Client: My target is the bacterial regulatory protein RecX: MKTAEGERKAAQRKPATALSTAVRLLSARPYSERKLREKLTRKFSREEIDYAIQRLKDERLLNDRKYAEDFVRARLAARPRTGVALLRDLFQRGVPRTIAQDVVKELAPKESDEKLARELVRRKATHYAGLDEQTRWRRLSSFLARRGFSFDVIQKVLRLPPEGETEE

My starting design is a 66-residue minibinder: DDDEEERDFEAVARAVERARSREDIRRRLRFARLMIEEFSRSTGPNAPRRARRLKRSYRRFKARLQ

The predicted pose of the binder on its target:
Amino acid sequence: MKTAEGERKAAQRKPATALSTAVRLLSARPYSERKLREKLTRKFSREEIDYAIQRLKDERLLNDRKYAEDFVRARLAARPRTGVALLRDLFQRGVPRTIAQDVVKELAPKESDEKLARELVRRKATHYAGLDEQTRWRRLSSFLARRGFSFDVIQKVLRLPPEGETEE
Amino acid sequence: DDDEEERDFEAVARAVERARSREDIRRRLRFARLMIEEFSRSTGPNAPRRARRLKRSYRRFKARLQ
């Protein structure tokens, strides 16, 4: 009476829909469209998922650009981040490339990267004080590259290695 | 006890009750509206009761936005 009857009742109950499942997921945390589709694909057909996604977009409850903006703002509020690192994080979360690039360009422009890079170099400079200028320049550029700074930012922040002559 | 519908209902009902800012309340009310529509179409044995409960919570929190 206990277990067998309970299992029969559970097996006969109506399953959730793609839309109700998507609403539950989004109520708990934000998702990009691609990640939400991945969650739903395990249980629902493409047609059921397309309907749910369209209803959520119509209600402005699913929006990849809004998701990316909120994500970037939260990350930057917590600590400084390079644009390259933010792009990588957005790609991993399923944000379309053009949306991710647009959002990062708007919210984390290269000028912010330059300021961060200069601060990191200033803090790191004494670490390499015993090295010649060319070696120090190579070490600092590699350090910035590993942290995700673009070549343009690295070149601007470090300038070319000194050659023993002053600028003309 | 019910199935995945009960889990979905509880999640949305809890989210509506936890809303803190006016913007968050508006977002949660949109989730509740979608779920009310879904339960109104469902043939599950508890779906009509869940739809009525969400409608009451919806009206209460919508009134707080005034």

Where does it sit?

Consultant: Its first two helices cover a mostly helical site. Helix 1 lies against target Ala16, Ser20 and Arg24. Helix 2 covers a hydrophobic patch of target Leu19, Val23, Leu26 and Leu61, bordered by Arg55 and Glu59. Every structure and effect on binding here is a computed prediction rather than a measurement. Each trial changes the binder and is compared with the baseline, the best design so far.

Client: What comes of Asp2Glu/Arg27Phe?

Consultant: It scores level with the baseline, which stays. Either acid at position 2 only grazes target Arg13. On helix 2, phenylalanine rests against target Leu61, as arginine does.

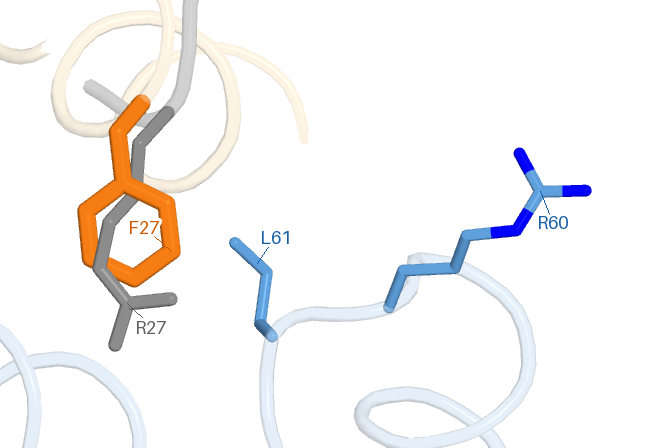
Arg27Phe beside target Arg60 and Leu61, with the old side chain gray, the new one orange and target residues blue. These views use one predicted model apiece and draw its polar contacts as dashes; the discussion ignores those that don't recur across predictions.

Client: And Asp3Glu/Arg30Glu?

Consultant: That scores below the baseline, with no reliable placement. Binder Asp3 hardly reaches the target, but Arg30 hydrogen-bonds to the backbone of target Glu59 and leans on Leu61. Glutamate cannot donate that bond and may be repelled by Glu59.

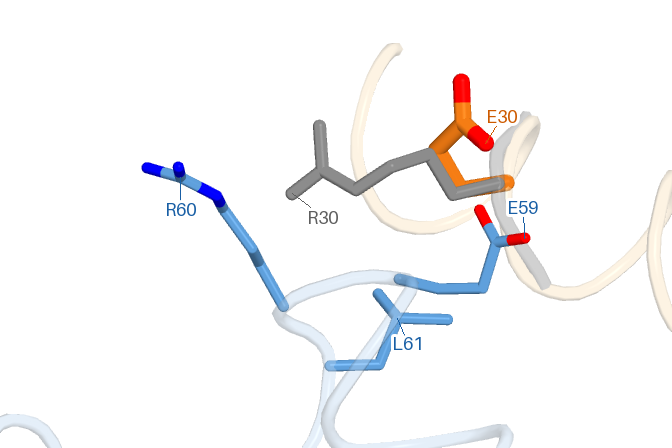
Arg30Glu with target Glu59, Arg60 and Leu61.

Client: How about Arg28His/Phe31Leu/Arg41Ala?

Consultant: It scores above the baseline and replaces it. Histidine keeps the hydrogen bond to target Ser27's backbone. Leucine retains phenylalanine's contacts with target Val23, Leu26 and Leu61 and adds Ser27. Alanine removes a positive charge near target Arg55. Better fit and less repulsion are plausible, though no change is isolated.

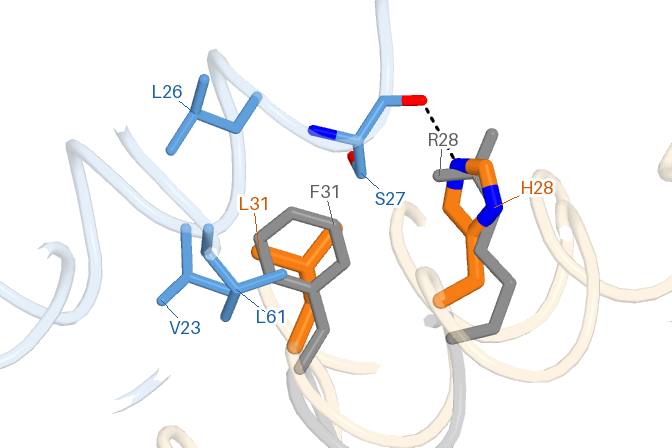
Phe31Leu and Arg28His with target Val23, Leu26, Ser27 and Leu61.

Client: What does Ala15Lys/Arg18Lys do?

Consultant: The pair scores below the baseline. On helix 1, position 15 still touches target Ser27, and position 18 still has no lasting partner. However, binder Asp8 loses its hydrogen bond to target Ser20, and binder Ala11 leaves target Arg24. The longer Lys15 may nudge the helix away.

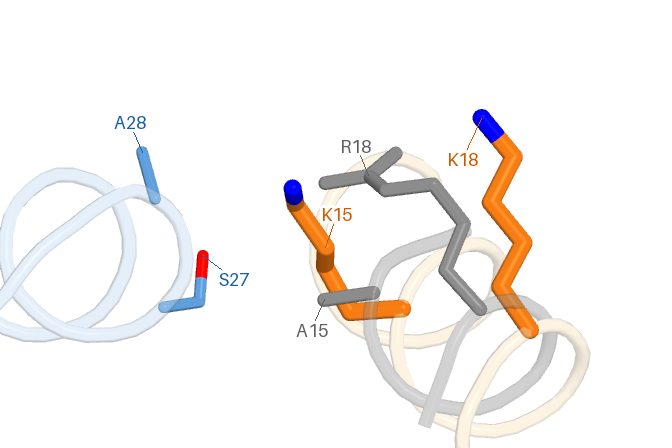
Ala15Lys and Arg18Lys with target Ser27 and Ala28.

Client: And Glu4Gln/Leu34Lys?

Consultant: It scores far below, and the binder's position becomes uncertain. In the baseline, Glu4 meets target Pro15 and Ala16, while Leu34 nestles against target Val23, Glu59 and Leu61. A charge in that largely hydrophobic spot is the likelier problem.

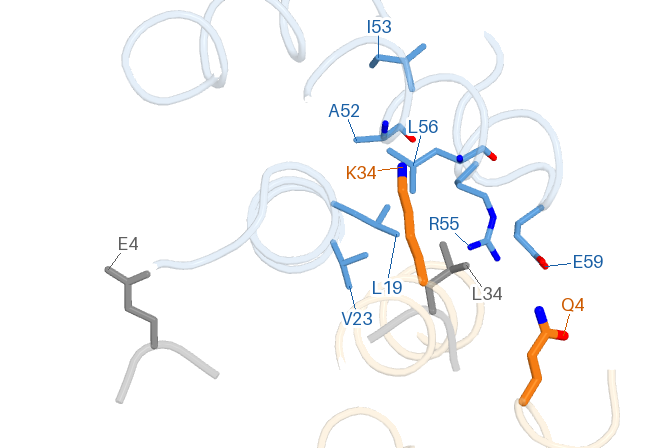
Leu34Lys and Glu4Gln, overlaid on the earlier pose, with target Leu19, Val23, Arg55, Leu56 and Glu59.

Client: What about Asp8Ser/Arg33Lys/Met35Asp?

Consultant: This trial also scores far below, without a dependable pose. Serine cannot keep Asp8's salt bridge to target Arg24, and aspartate puts a charge where Met35 touches target Val23. Either could hurt. Lysine at least preserves the charge that pairs Arg33 with target Glu59.

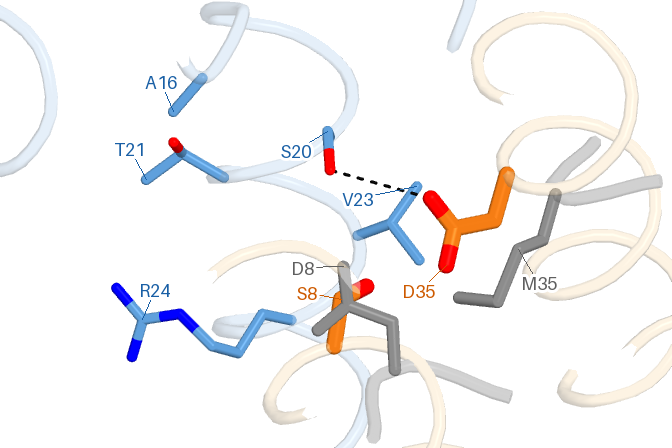
Asp8Ser and Met35Asp with target Ser20, Val23 and Arg24.

Client: How does Leu34Glu/Glu38Arg/Thr43Met fare?

Consultant: Far below the baseline, with no clear placement. Position 34 again trades a hydrophobic side chain for a charge. The reversal at 38 may also disrupt glutamate's hydrogen bond to target Thr17 and its contact with Leu19. Binder Thr43, in a loop, has no regular contact to lose.

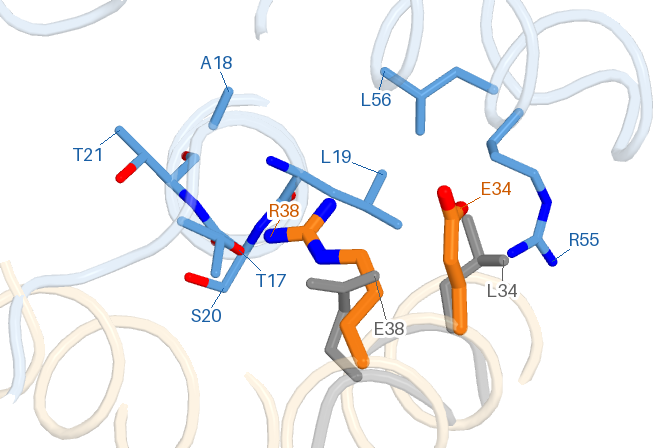
Leu34Glu and Glu38Arg, overlaid on the earlier pose, with target Thr17, Leu19, Arg55 and Leu56.

Client: And Glu10Arg/Arg27Phe?

Consultant: This scores above the baseline, so both changes carry forward. Position 27 swaps a hydrogen bond to target Leu26's backbone for contact with Leu61, a suitable partner for an aromatic ring. Neither residue at 10 steadily engages the target. Since Arg27Phe earlier came out level alongside Asp2Glu, the gain may depend on its new neighbours or on Arg10.

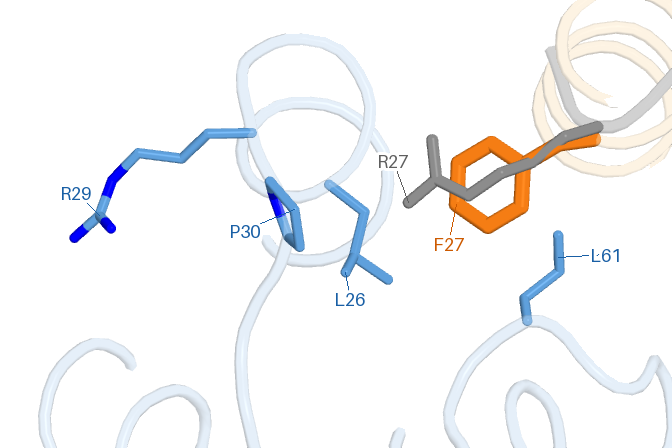
Arg27Phe with target Leu26, Arg29, Pro30 and Leu61.

Client: What happens with Glu5Ala/Arg30Lys?

Consultant: It scores about the same, and neither change is kept. Position 5 has no stable contact either way. Lysine reproduces arginine's backbone hydrogen bond to target Glu59 and its contact with Leu61, suggesting either long, positive side chain serves.

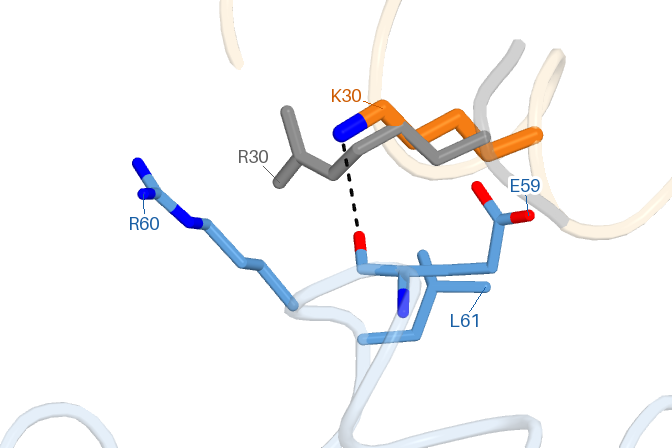
Arg30Lys with target Glu59, Arg60 and Leu61.

Client: And Asp8Ile/Met35Gln?

Consultant: Together they score below the baseline. Isoleucine gives up the salt bridge to target Arg24, and glutamine only brushes target Ser20 and Val23, where methionine sits closely. Either loss could be responsible.

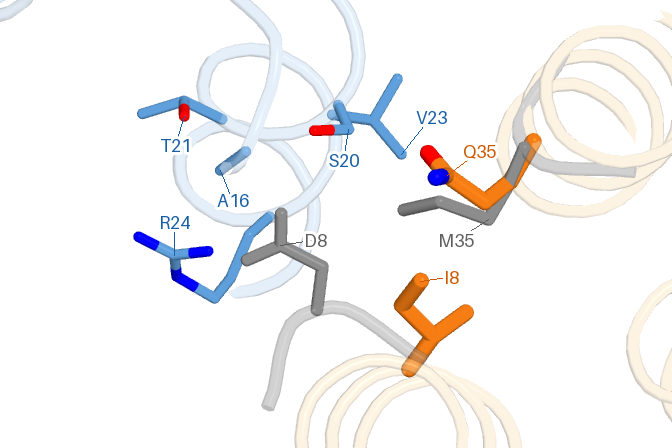
Met35Gln and Asp8Ile with target Ser20, Val23 and Arg24.

Client: How about Arg30Glu/Leu31Trp?

Consultant: That scores far below, and no trustworthy pose emerges. Glutamate again removes the donor to target Glu59's backbone. Tryptophan may also be too bulky for leucine's place among target Val23, Leu26, Ser27 and Leu61.

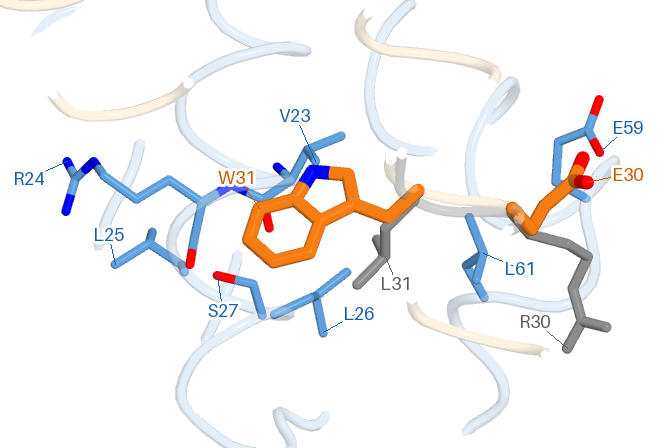
Leu31Trp and Arg30Glu, overlaid on the earlier pose, with target Val23, Leu26, Ser27, Glu59 and Leu61.

Client: What does Glu4Gln/Leu31Ile give?

Consultant: A design that scores below the baseline. Glutamine loses Glu4's salt bridge to target Lys43, while isoleucine keeps the hydrophobic partners but misses target Ser27. The binder shifts, and its Glu38 leaves target Leu19. The lost charge or isoleucine's different branching could be the cause.

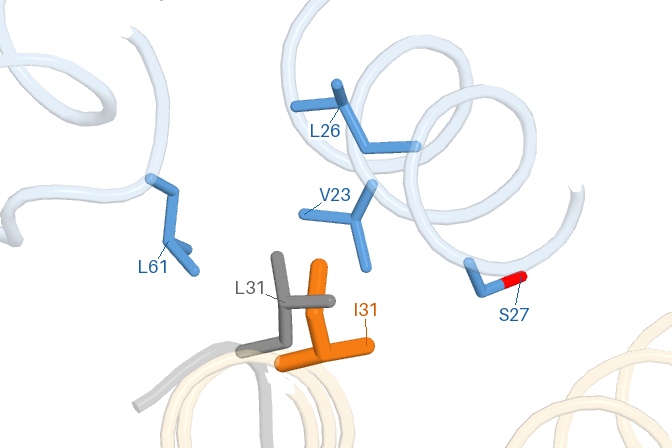
Leu31Ile with target Val23, Leu26, Ser27 and Leu61.

Client: And Glu5Met/Leu31Trp?

Consultant: It scores far below, with the placement unresolved. Binder Glu5 has no persistent contact in this baseline, whereas Leu31 sits in the hydrophobic patch. Both tryptophan trials end alike, which points to crowding at 31.

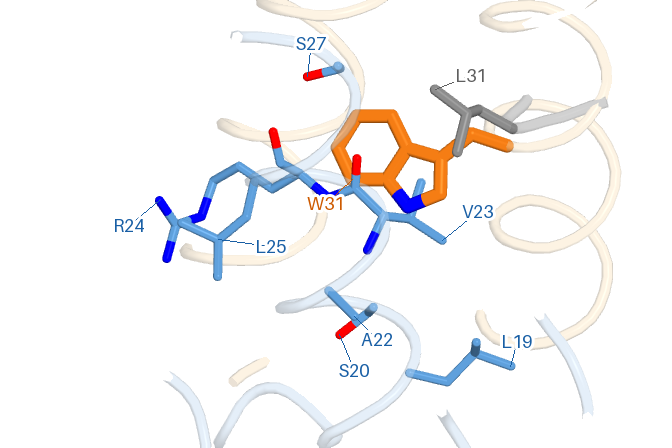
Leu31Trp, overlaid on the earlier pose, with target Ser20, Val23, Arg24 and Ser27.

Client: What about Ala11Asp/Val12Leu?

Consultant: These helix 1 changes score below the baseline. Alanine rests on target Arg24, but aspartate forms no lasting contact despite the opposite charge. Position 12 stays marginal with either residue. A small side chain may simply fit better at 11.

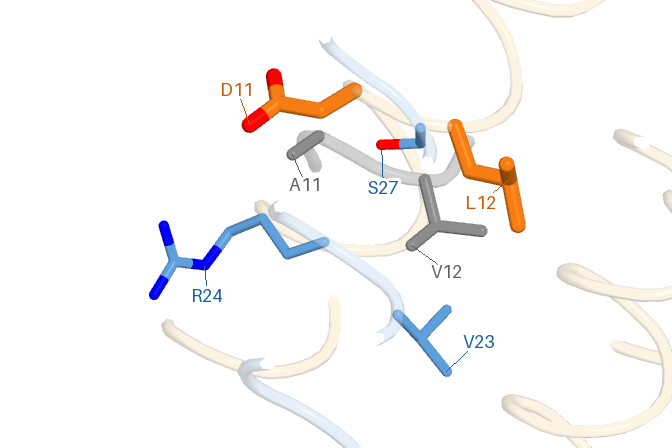
Val12Leu and Ala11Asp with target Val23, Arg24 and Ser27.

Client: And Arg30Lys/Met35Gln?

Consultant: It scores far above the baseline and takes its place. Lysine keeps arginine's contacts with target Glu59 and Leu61. Glutamine keeps methionine's contact with target Ser20, a fitting polar neighbour, but drops Val23. The contacts don't explain so large a gain, and neither change brought one with its earlier partner.

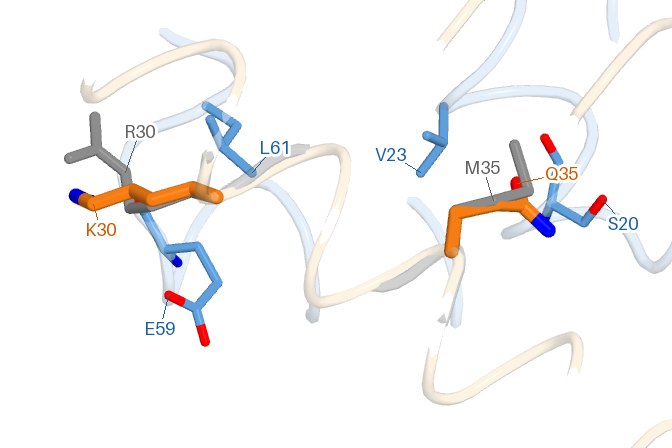
Arg30Lys and Met35Gln, with the old binder overlaid on the new pose, beside target Ser20, Val23, Glu59 and Leu61.

Client: How does Glu4Arg/Gln35Glu do?

Consultant: It scores far below the new baseline. Arginine loses Glu4's contact with target Ala16 and its salt bridge to Lys43. Glutamate at 35 only skims target Ser20 and Val23, and the binder shifts. Position 4's basic surroundings probably disfavor arginine, and an acid may sit poorly near Val23.

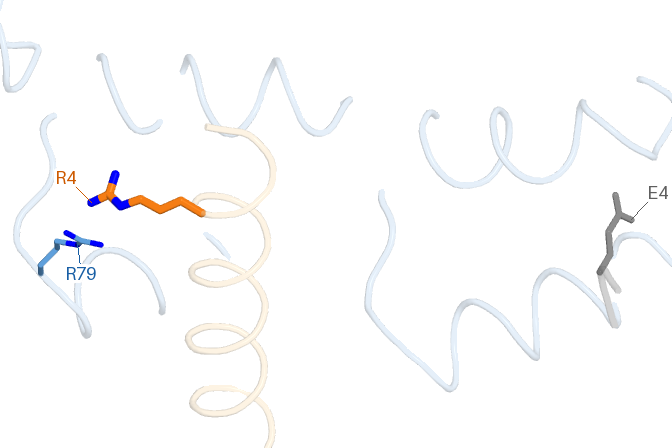
Glu4Arg, with the old binder overlaid on the new pose, and target Arg79.

Client: And Asp8Ile/Ser40Glu?

Consultant: The two score level with the baseline, which stands. Isoleucine exchanges aspartate's hydrogen bond to target Ser20 and salt bridge to Arg24 for packing against both and Ala16. Binder Glu4 switches from target Lys43 to Arg24, perhaps compensating. Position 40 has no steady partner before or after.

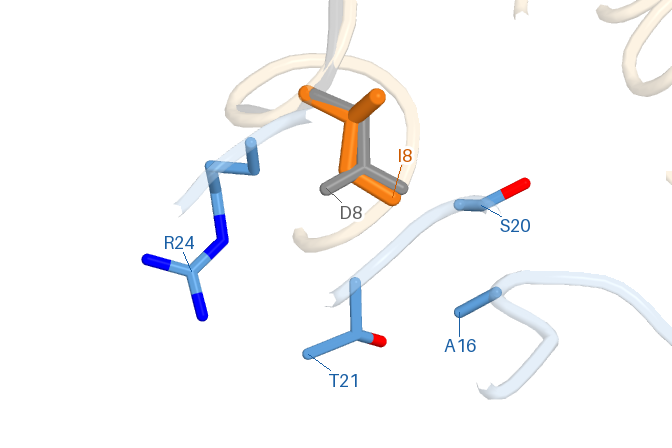
Asp8Ile with target Ala16, Ser20, Thr21 and Arg24.

Client: Which design is best overall?

Consultant: The one carrying Glu10Arg/Arg27Phe/Arg28His/Arg30Lys/Phe31Leu/Met35Gln/Arg41Ala. It scores far above the start, with a confidently predicted interface: DDDEEERDFRAVARAVERARSREDIRFHLKLARLQIEEFSASTGPNAPRRARRLKRSYRRFKARLQ

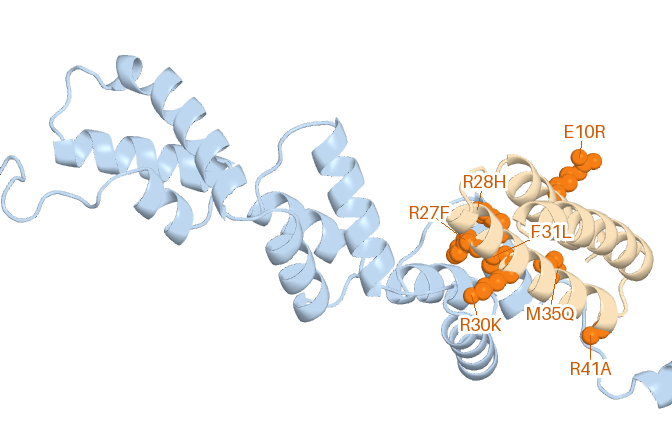
The final complex, with the target pale blue, the binder pale orange and side chains that differ from the start as orange spheres.

Client: So what does RecX want from a binder?

Consultant: The changes came in groups, so single-position preferences are inferences. On helix 2, the predictions favor leucines at 31 and 34 and phenylalanine at 27, together covering target Val23, Leu26 and Leu61. Around them they favor lysine or arginine at 30 for target Glu59's backbone, a neutral residue such as glutamine at 35, glutamate at 38 for target Thr17, and alanine over arginine at 41.

On helix 1, they favor alanines at 11 and 15 and an acid at 4 for target Lys43 or Arg24. Aspartate at 8 also pairs with Arg24, though it appears replaceable in some settings. They argue against tryptophan at 31, either charge at 34, acids at 30 or 35, and arginine at 4.